Substitutions in a minibinder against a GINS subunit domain-containing protein

The target is a GINS subunit domain-containing protein from candidate division MSBL1.

Target sequence: MKKVEVIQDFPEVELVGRKLGPFKEGEEVEVRPWEASILEERDFARPVRDFSLTGIRKVLIREEKSSRLEELPSSFYRTVSREVRRLRERGEIEKAGEVEEAVESLVNFRIQKLARMIISSVDPGEIPAEEQVLANLLAQTLSFWEHSVGRVFEKNIDKEAGIHAKKVWRNIQGIVGEQADIQG

Starting binder sequence: MERLSDYTLEDFKKTFEKNVKNIRKVFKDPPTVKELSEIVFLLQKGQMDFLGFSKEEHKEMDEYYAEVMKKN

This is the structural model for those sequences.
Amino acid sequence: MKKVEVIQDFPEVELVGRKLGPFKEGEEVEVRPWEASILEERDFARPVRDFSLTGIRKVLIREEKSSRLEELPSSFYRTVSREVRRLRERGEIEKAGEVEEAVESLVNFRIQKLARMIISSVDPGEIPAEEQVLANLLAQTLSFWEHSVGRVFEKNIDKEAGIHAKKVWRNIQGIVGEQADIQG
Amino acid sequence: MERLSDYTLEDFKKTFEKNVKNIRKVFKDPPTVKELSEIVFLLQKGQMDFLGFSKEEHKEMDEYYAEVMKKN
Repeated sequence: MKKVEVIQDFPEVELVGRKLGPFKEGEEVEVRPWEASILEERDFARPVRDFSLTGIRKVLIREEKSSRLEELPSSFYRTVSREVRRLRERGEIEKAGEVEEAVESLVNFRIQKLARMIISSVDPGEIPAEEQVLANLLAQTLSFWEHSVGRVFEKNIDKEAGIHAKKVWRNIQGIVGEQADIQG
Repeated sequence: MERLSDYTLEDFKKTFEKNVKNIRKVFKDPPTVKELSEIVFLLQKGQMDFLGFSKEEHKEMDEYYAEVMKKN
């Protein structure tokens, strides 16, 4: 069985020896994998994102195994935080702690990769909103550092070094979306 | 191994026709009726595949689908 979120109302359908539906928009339902594929392809459903402990651990494993920063939705951390709160309210304190621990590990892997991408002027793609804030702060800090170094050597500095620093800065500003107030 | 059930190709044909009839009863819009009927057909093909129906039986069902959809 696979969990999907219904994105259009679907009528009750009588299959052979089984009924499917009716489904209401916004409902989460469990269907067979091939049923999910059909409903998803025809825009009646989309995959439910799995914010359970098992689902978060799968994300962590994928991140740990990947050499690149895996894409995560903008709302990822807010949604996981909501799940942790829900678990605590239900008295599932141990499971809530395990989710928090898994997320902490995930963040540590992601921060390292994000920092490398900022330094290398690589677009990280879709990342959580909180990581975008971090990326902006790292970019500003890096820009100040590079500017400071460039100023020290500017009198007799090779023009090529200045071109490299401008390229890095230009890519950082692309991530921020607009020119930062870093001209120092 | 043989099929996982005693259901026959006739069971799938009867069920498909019943679904198309019910869809037409509830929905008046021909494009909507066509879309939902196609989805039902695909779901039934998935069931046939899961239950171990042969390629020839799948082709026969495809031909039946085309015949039913021509009748409106």

All structures and outcomes described here are computed predictions, and none has been confirmed by experiment.

The first mutant puts V40F into the starting design, and predicted binding is weaker. The valine, on the binder's second helix, rests against target V13. With phenylalanine there, the binder cannot be placed on the target reliably, so there are no new contacts to inspect. A reasonable guess is that the ring is too bulky for the space the valine fills. The starting design remains the template, the best design so far and the one from which the next mutant is made.

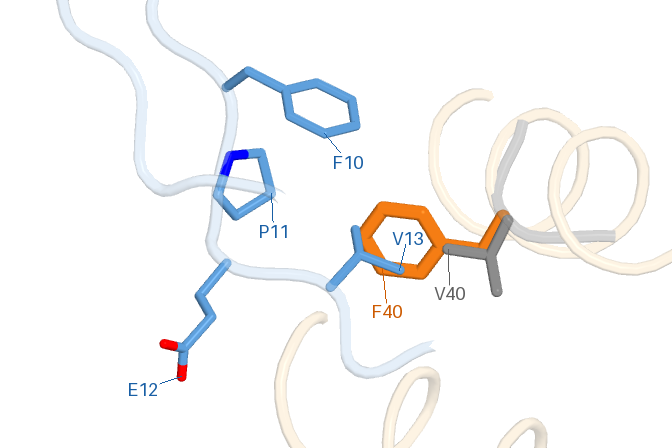
V40F beside target F10, P11, E12 and V13, with the old side chain in gray, the new one in orange and the target's residues in blue. Here and below, any dashes link polar atoms that lie close in one sampled model; the discussion ignores those that don't recur across predictions.

E38L and F50Q, both on helix 2, together come out ahead in the prediction. Binder E38 forms a salt bridge with target R42, whereas the leucine only grazes that arginine. At position 50, glutamine lies against target W34 as the phenylalanine does. Nearby, the binder gains contacts from E35 to target F44, from L42 to target R42 and from Q47 to target W34. The benefit may lie in this wider packing, though it cannot be assigned to either substitution alone. Both go into the template.

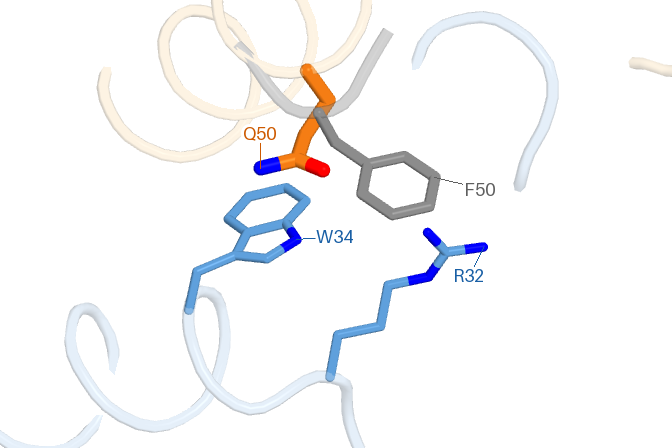
F50Q with target R32 and W34.

With I39Q, on the same helix, predicted affinity is about the same. The isoleucine sits among target F10, R42 and F44. Glutamine keeps both aromatic neighbors, exchanges R42 for target L39 and makes a hydrogen bond to the backbone of target I38. Other contacts shift in both directions: binder L43 picks up target F10, for example, while binder L36 loses it. The new hydrogen bond may roughly repay the cost of putting an amide in nonpolar surroundings. The template keeps I39.

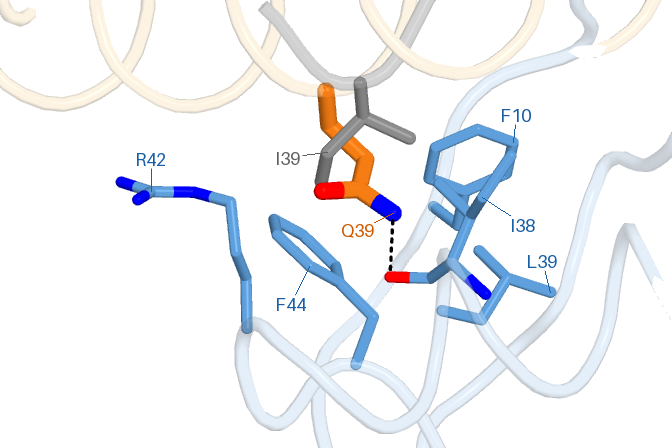
I39Q among target F10, I38, L39, R42 and F44.

The next mutant combines Y7L with L43D, and predicted binding is far weaker. In the template, Y7 reaches target V16 from a loop, and L43 on helix 2 nestles among target L15, L20, E35 and I38. The mutant has no dependable binding geometry. Aspartate is the likelier cause, since it would bring a negative charge into a largely hydrophobic site beside a target glutamate, but Y7L may contribute too. Neither is kept.

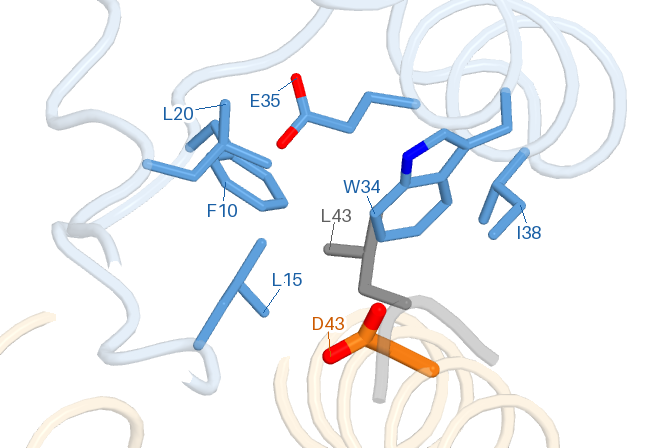
L43D with target F10, L15, L20, W34, E35 and I38.

F12L with L43Q is predicted to destabilize the complex greatly. The binder's position is again uncertain, so only the old contacts can guide us: F12, on helix 1, leans on target V16, and L43 occupies the site just described. Glutamine is neutral, which suggests that polarity at position 43 may be harmful even without a charge. The loss of the ring at position 12 confounds that reading, however. The template is unchanged.

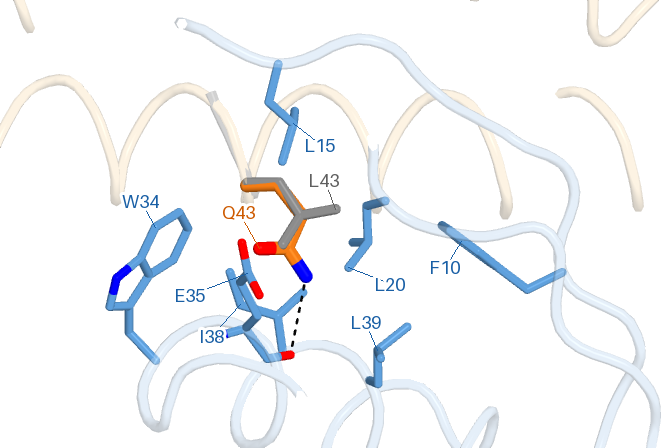
L43Q with target F10, L15, L20, W34, E35, I38 and L39.

I23L, a single substitution on helix 1, is predicted to strengthen binding. The isoleucine has no consistent contact with the target, and the leucine just brushes target P11. So light a touch hardly explains the gain. Leucine is generally better suited to a helix than the beta-branched isoleucine, so the effect could lie partly within the binder. L23 joins the template.

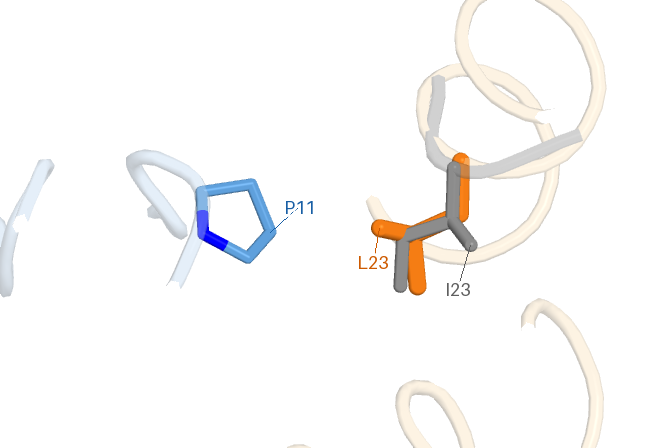
I23L near target P11.

The mutant carrying L43Q and Q47A comes out far behind in the prediction. It yields no trustworthy arrangement of the two chains. Binder Q47, a turn along the helix from L43, normally lies against target L15, V16 and W34 and hydrogen bonds to the V16 backbone; an alanine side chain cannot make that bond and has little reach. Either substitution could be responsible, although every mutant with a polar residue at position 43 has now fared very poorly, each with a different partner substitution. The template retains L43 and Q47.

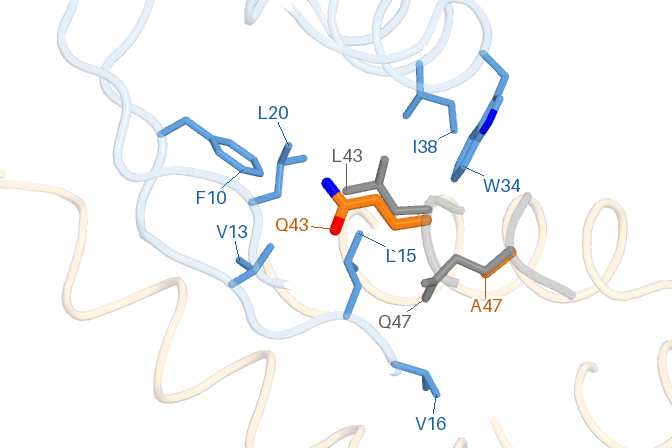
L43Q and Q47A, laid onto the template's pose, with target F10, V13, L15, V16, L20, W34 and I38.

For E35Q together with L36F, on helix 2, predicted affinity is lower. Binder E35 gives up its salt bridge to target R42, and the glutamine only skims target Q8 and F44. Binder L36 fits against target F10, P11 and F44, while the larger phenylalanine keeps P11 and F44 but loses F10. Helix 1 gains contact with target E14, yet binder L42 leaves target I38, and binder L43 and Q47 both leave target L15. The ring may be nudging helix 2 out of place, though its effect cannot be separated from that of E35Q. Both are dropped.

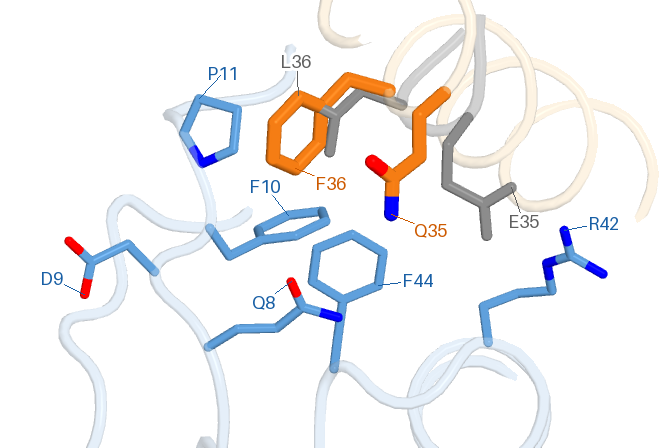
L36F and E35Q with target Q8, D9, F10, P11, R42 and F44.

Q47F alone is predicted to weaken binding by a large margin. Phenylalanine touches the same target residues as the glutamine, L15, V16 and W34, but the hydrogen bond to the V16 backbone is gone. On helix 1, binder T15 trades target L15 for E14, and binder L23 settles against target P11. Since position 47 keeps its packing partners, the missing hydrogen bond is the most plausible explanation: a ring can cover a backbone polar group but cannot satisfy it. Q47 stays in the template.

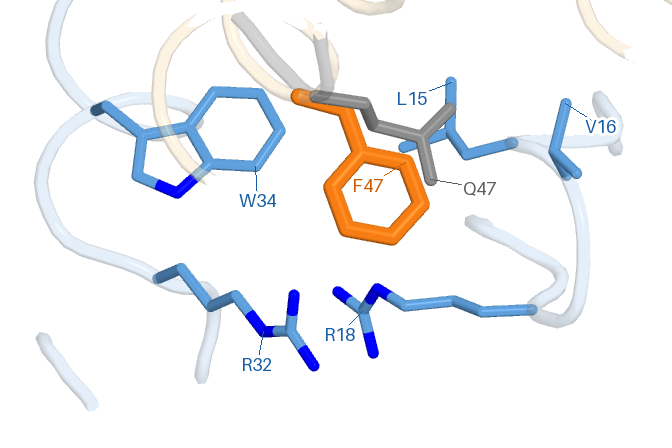
Q47F with target L15, V16, R18, R32 and W34.

With L51M, further along helix 2, predicted binding is stronger. The leucine makes no lasting contact with the target, whereas the longer, more flexible methionine just reaches target V16. Binder T15 also gains a contact with target E14. Methionine may help fill in the space around V16, although these small changes are only a partial explanation. M51 is carried forward.

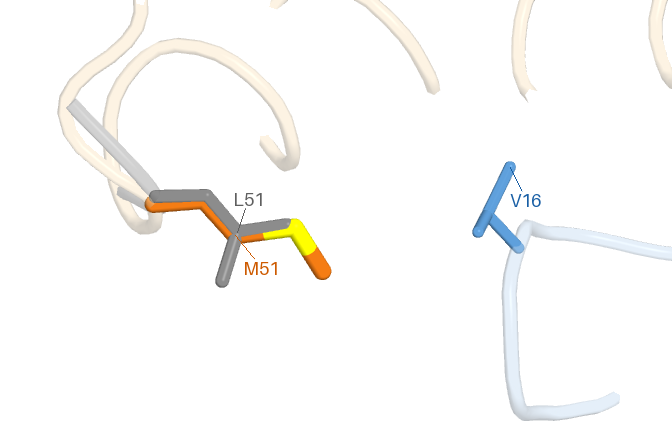
L51M near target V16.

Pairing L23M with L36E makes predicted affinity much lower. At position 23, a glancing contact with target P11 becomes an equally faint one with target V13. The change at position 36 is larger, as glutamate keeps only target P11 and loses both F10 and F44. Binder F27 also comes away from target P11, and binder T15 from target E14. A carboxylate is a poor partner for the faces of aromatic rings, so L36E is the main suspect, though it is not tested alone. Neither substitution is adopted.

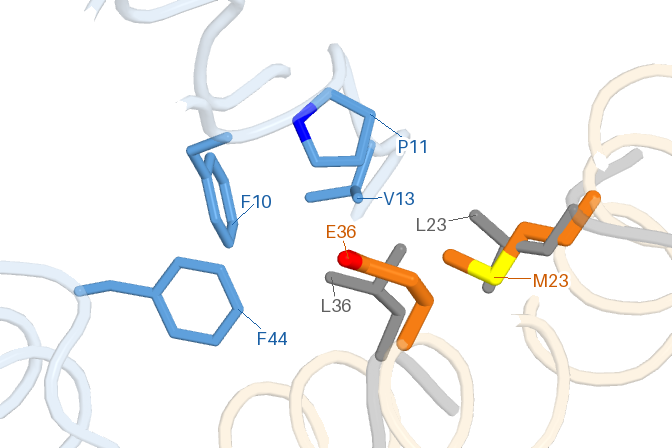
L36E and L23M with target F10, P11, V13 and F44.

L36Q by itself leaves the mutant far behind the template in the prediction. Glutamine still meets target P11 and F44 but no longer F10. The salt bridge from binder E35 to target R42 disappears too, as does the contact between binder T15 and target E14. Here the loss traces to position 36 alone, with no charge introduced. Phenylalanine, glutamate and glutamine all miss target F10, which suggests that this site needs both the shape and the hydrophobicity of leucine. The template keeps L36.

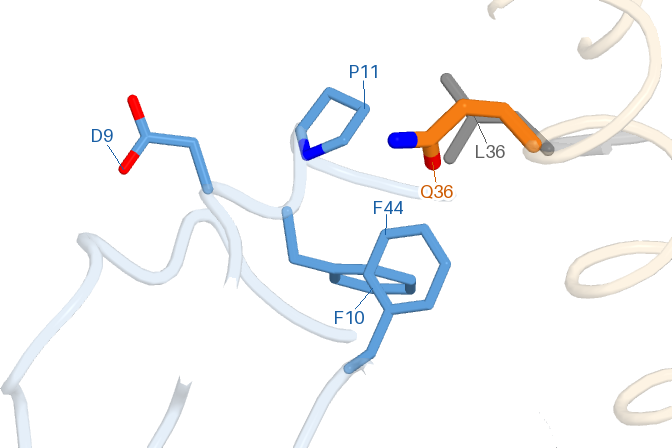
L36Q with target D9, F10, P11 and F44.

T32K and K70A together are predicted to stabilize the complex. The threonine, on helix 2, has no regular partner on the target, while the longer lysine hydrogen bonds to target Q8. Binder E35 now lies against target F44 and loses its salt bridge to target R42, so that bridge appears dispensable. Position 70, on helix 3, makes no persistent target contact as either lysine or alanine. The bond to Q8 is the visible candidate for the gain, but an effect of alanine on the binder's own helix cannot be excluded. Both substitutions enter the template.

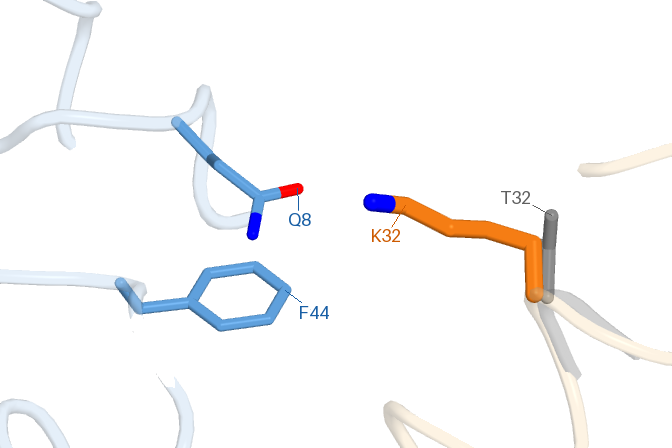
T32K with target Q8 and F44.

In the mutant with L38K and L43F, predicted binding is weaker. Lysine, like the leucine it replaces, has only marginal contact with target R42, but it brings a positive charge near that arginine. Phenylalanine at position 43 keeps target L15, L20, E35 and I38 and adds target F10 and L39. Touching more residues need not mean fitting better: the ring may crowd the site, the lysine may be repelled, or both. The template holds on to both leucines.

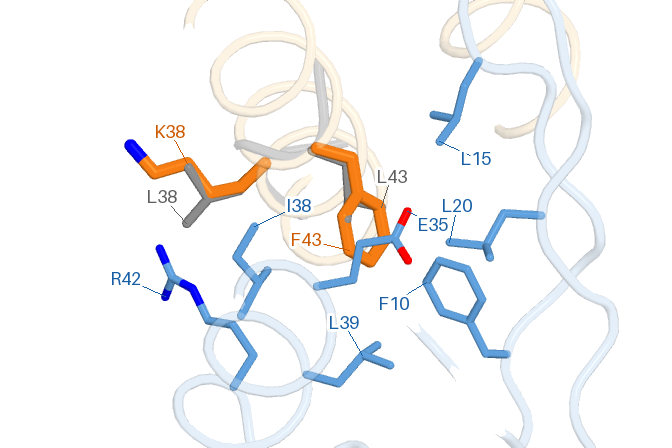
L43F and L38K with target F10, L15, L20, E35, I38, L39 and R42.

Y7K with Q47E comes out about level in the prediction. The tyrosine in this template covers target V16 and G17, and the lysine keeps only V16. Glutamate at position 47 preserves the contacts with target L15, V16 and W34 and hydrogen bonds to the backbone of both V16 and G17, while binder T15 loses target E14. Gains and losses could be canceling, but the contrast with Q47F supports the idea that position 47 needs a group able to bond to the target backbone. The template stays as it is.

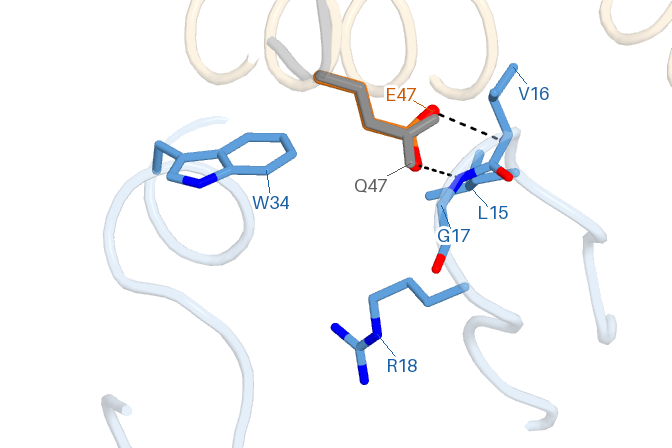
Q47E with target L15, V16, G17, R18 and W34.

The best design overall is therefore the template that emerges from the T32K and K70A mutant, carrying I23L, T32K, E38L, F50Q, L51M and K70A. Its predicted binding is far stronger than that of the starting design, and its interface is modelled with confidence.

Final binder sequence: MERLSDYTLEDFKKTFEKNVKNLRKVFKDPPKVKELSLIVFLLQKGQMDQMGFSKEEHKEMDEYYAEVMAKN

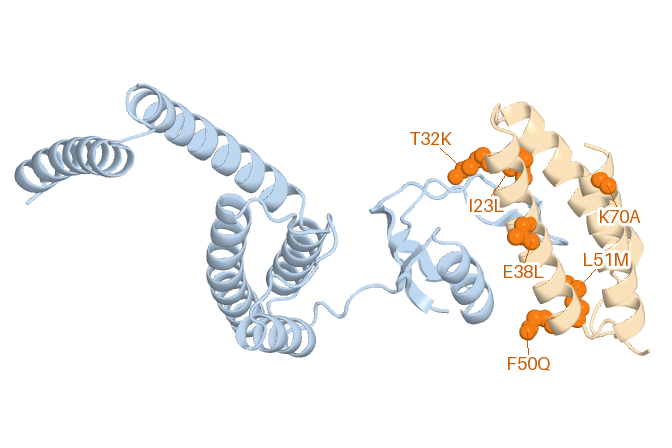
The whole final complex, with the target in pale blue, the binder in pale orange and the side chains that differ from the start as orange spheres.

What the predictions favor against this target is a helix with a face of moderately sized aliphatic side chains. Binder L36 meets target F10, P11 and F44, binder V40 meets target V13, and binder L43 sits among target L15, L20, E35 and I38. Binder I39 and L42 complete that face, and position 39 also accepts a glutamine that bonds to the target backbone. Position 47 appears to need a polar side chain that reaches the backbone of target V16, with glutamine serving and glutamate apparently tolerated. Alongside, binder Y7, F12 and T15 gather around target V16, and binder F27 rests on target P11. Binder K18 and N19 engage the side chain and backbone of target E14, though neither is tested by substitution.

Around this core, the predictions favor leucine at binder position 23 and methionine at 51, along with two pairs whose members are not tested separately: L38 with Q50, and K32, which reaches target Q8, with A70. Salt bridges to target R42 seem optional. The clearest things to avoid are a polar residue at position 36 and an aromatic ring in place of V40 or Q47. The double mutants also argue against polar or charged residues at position 43 and, less firmly, against enlarging L36 or L43 to phenylalanine.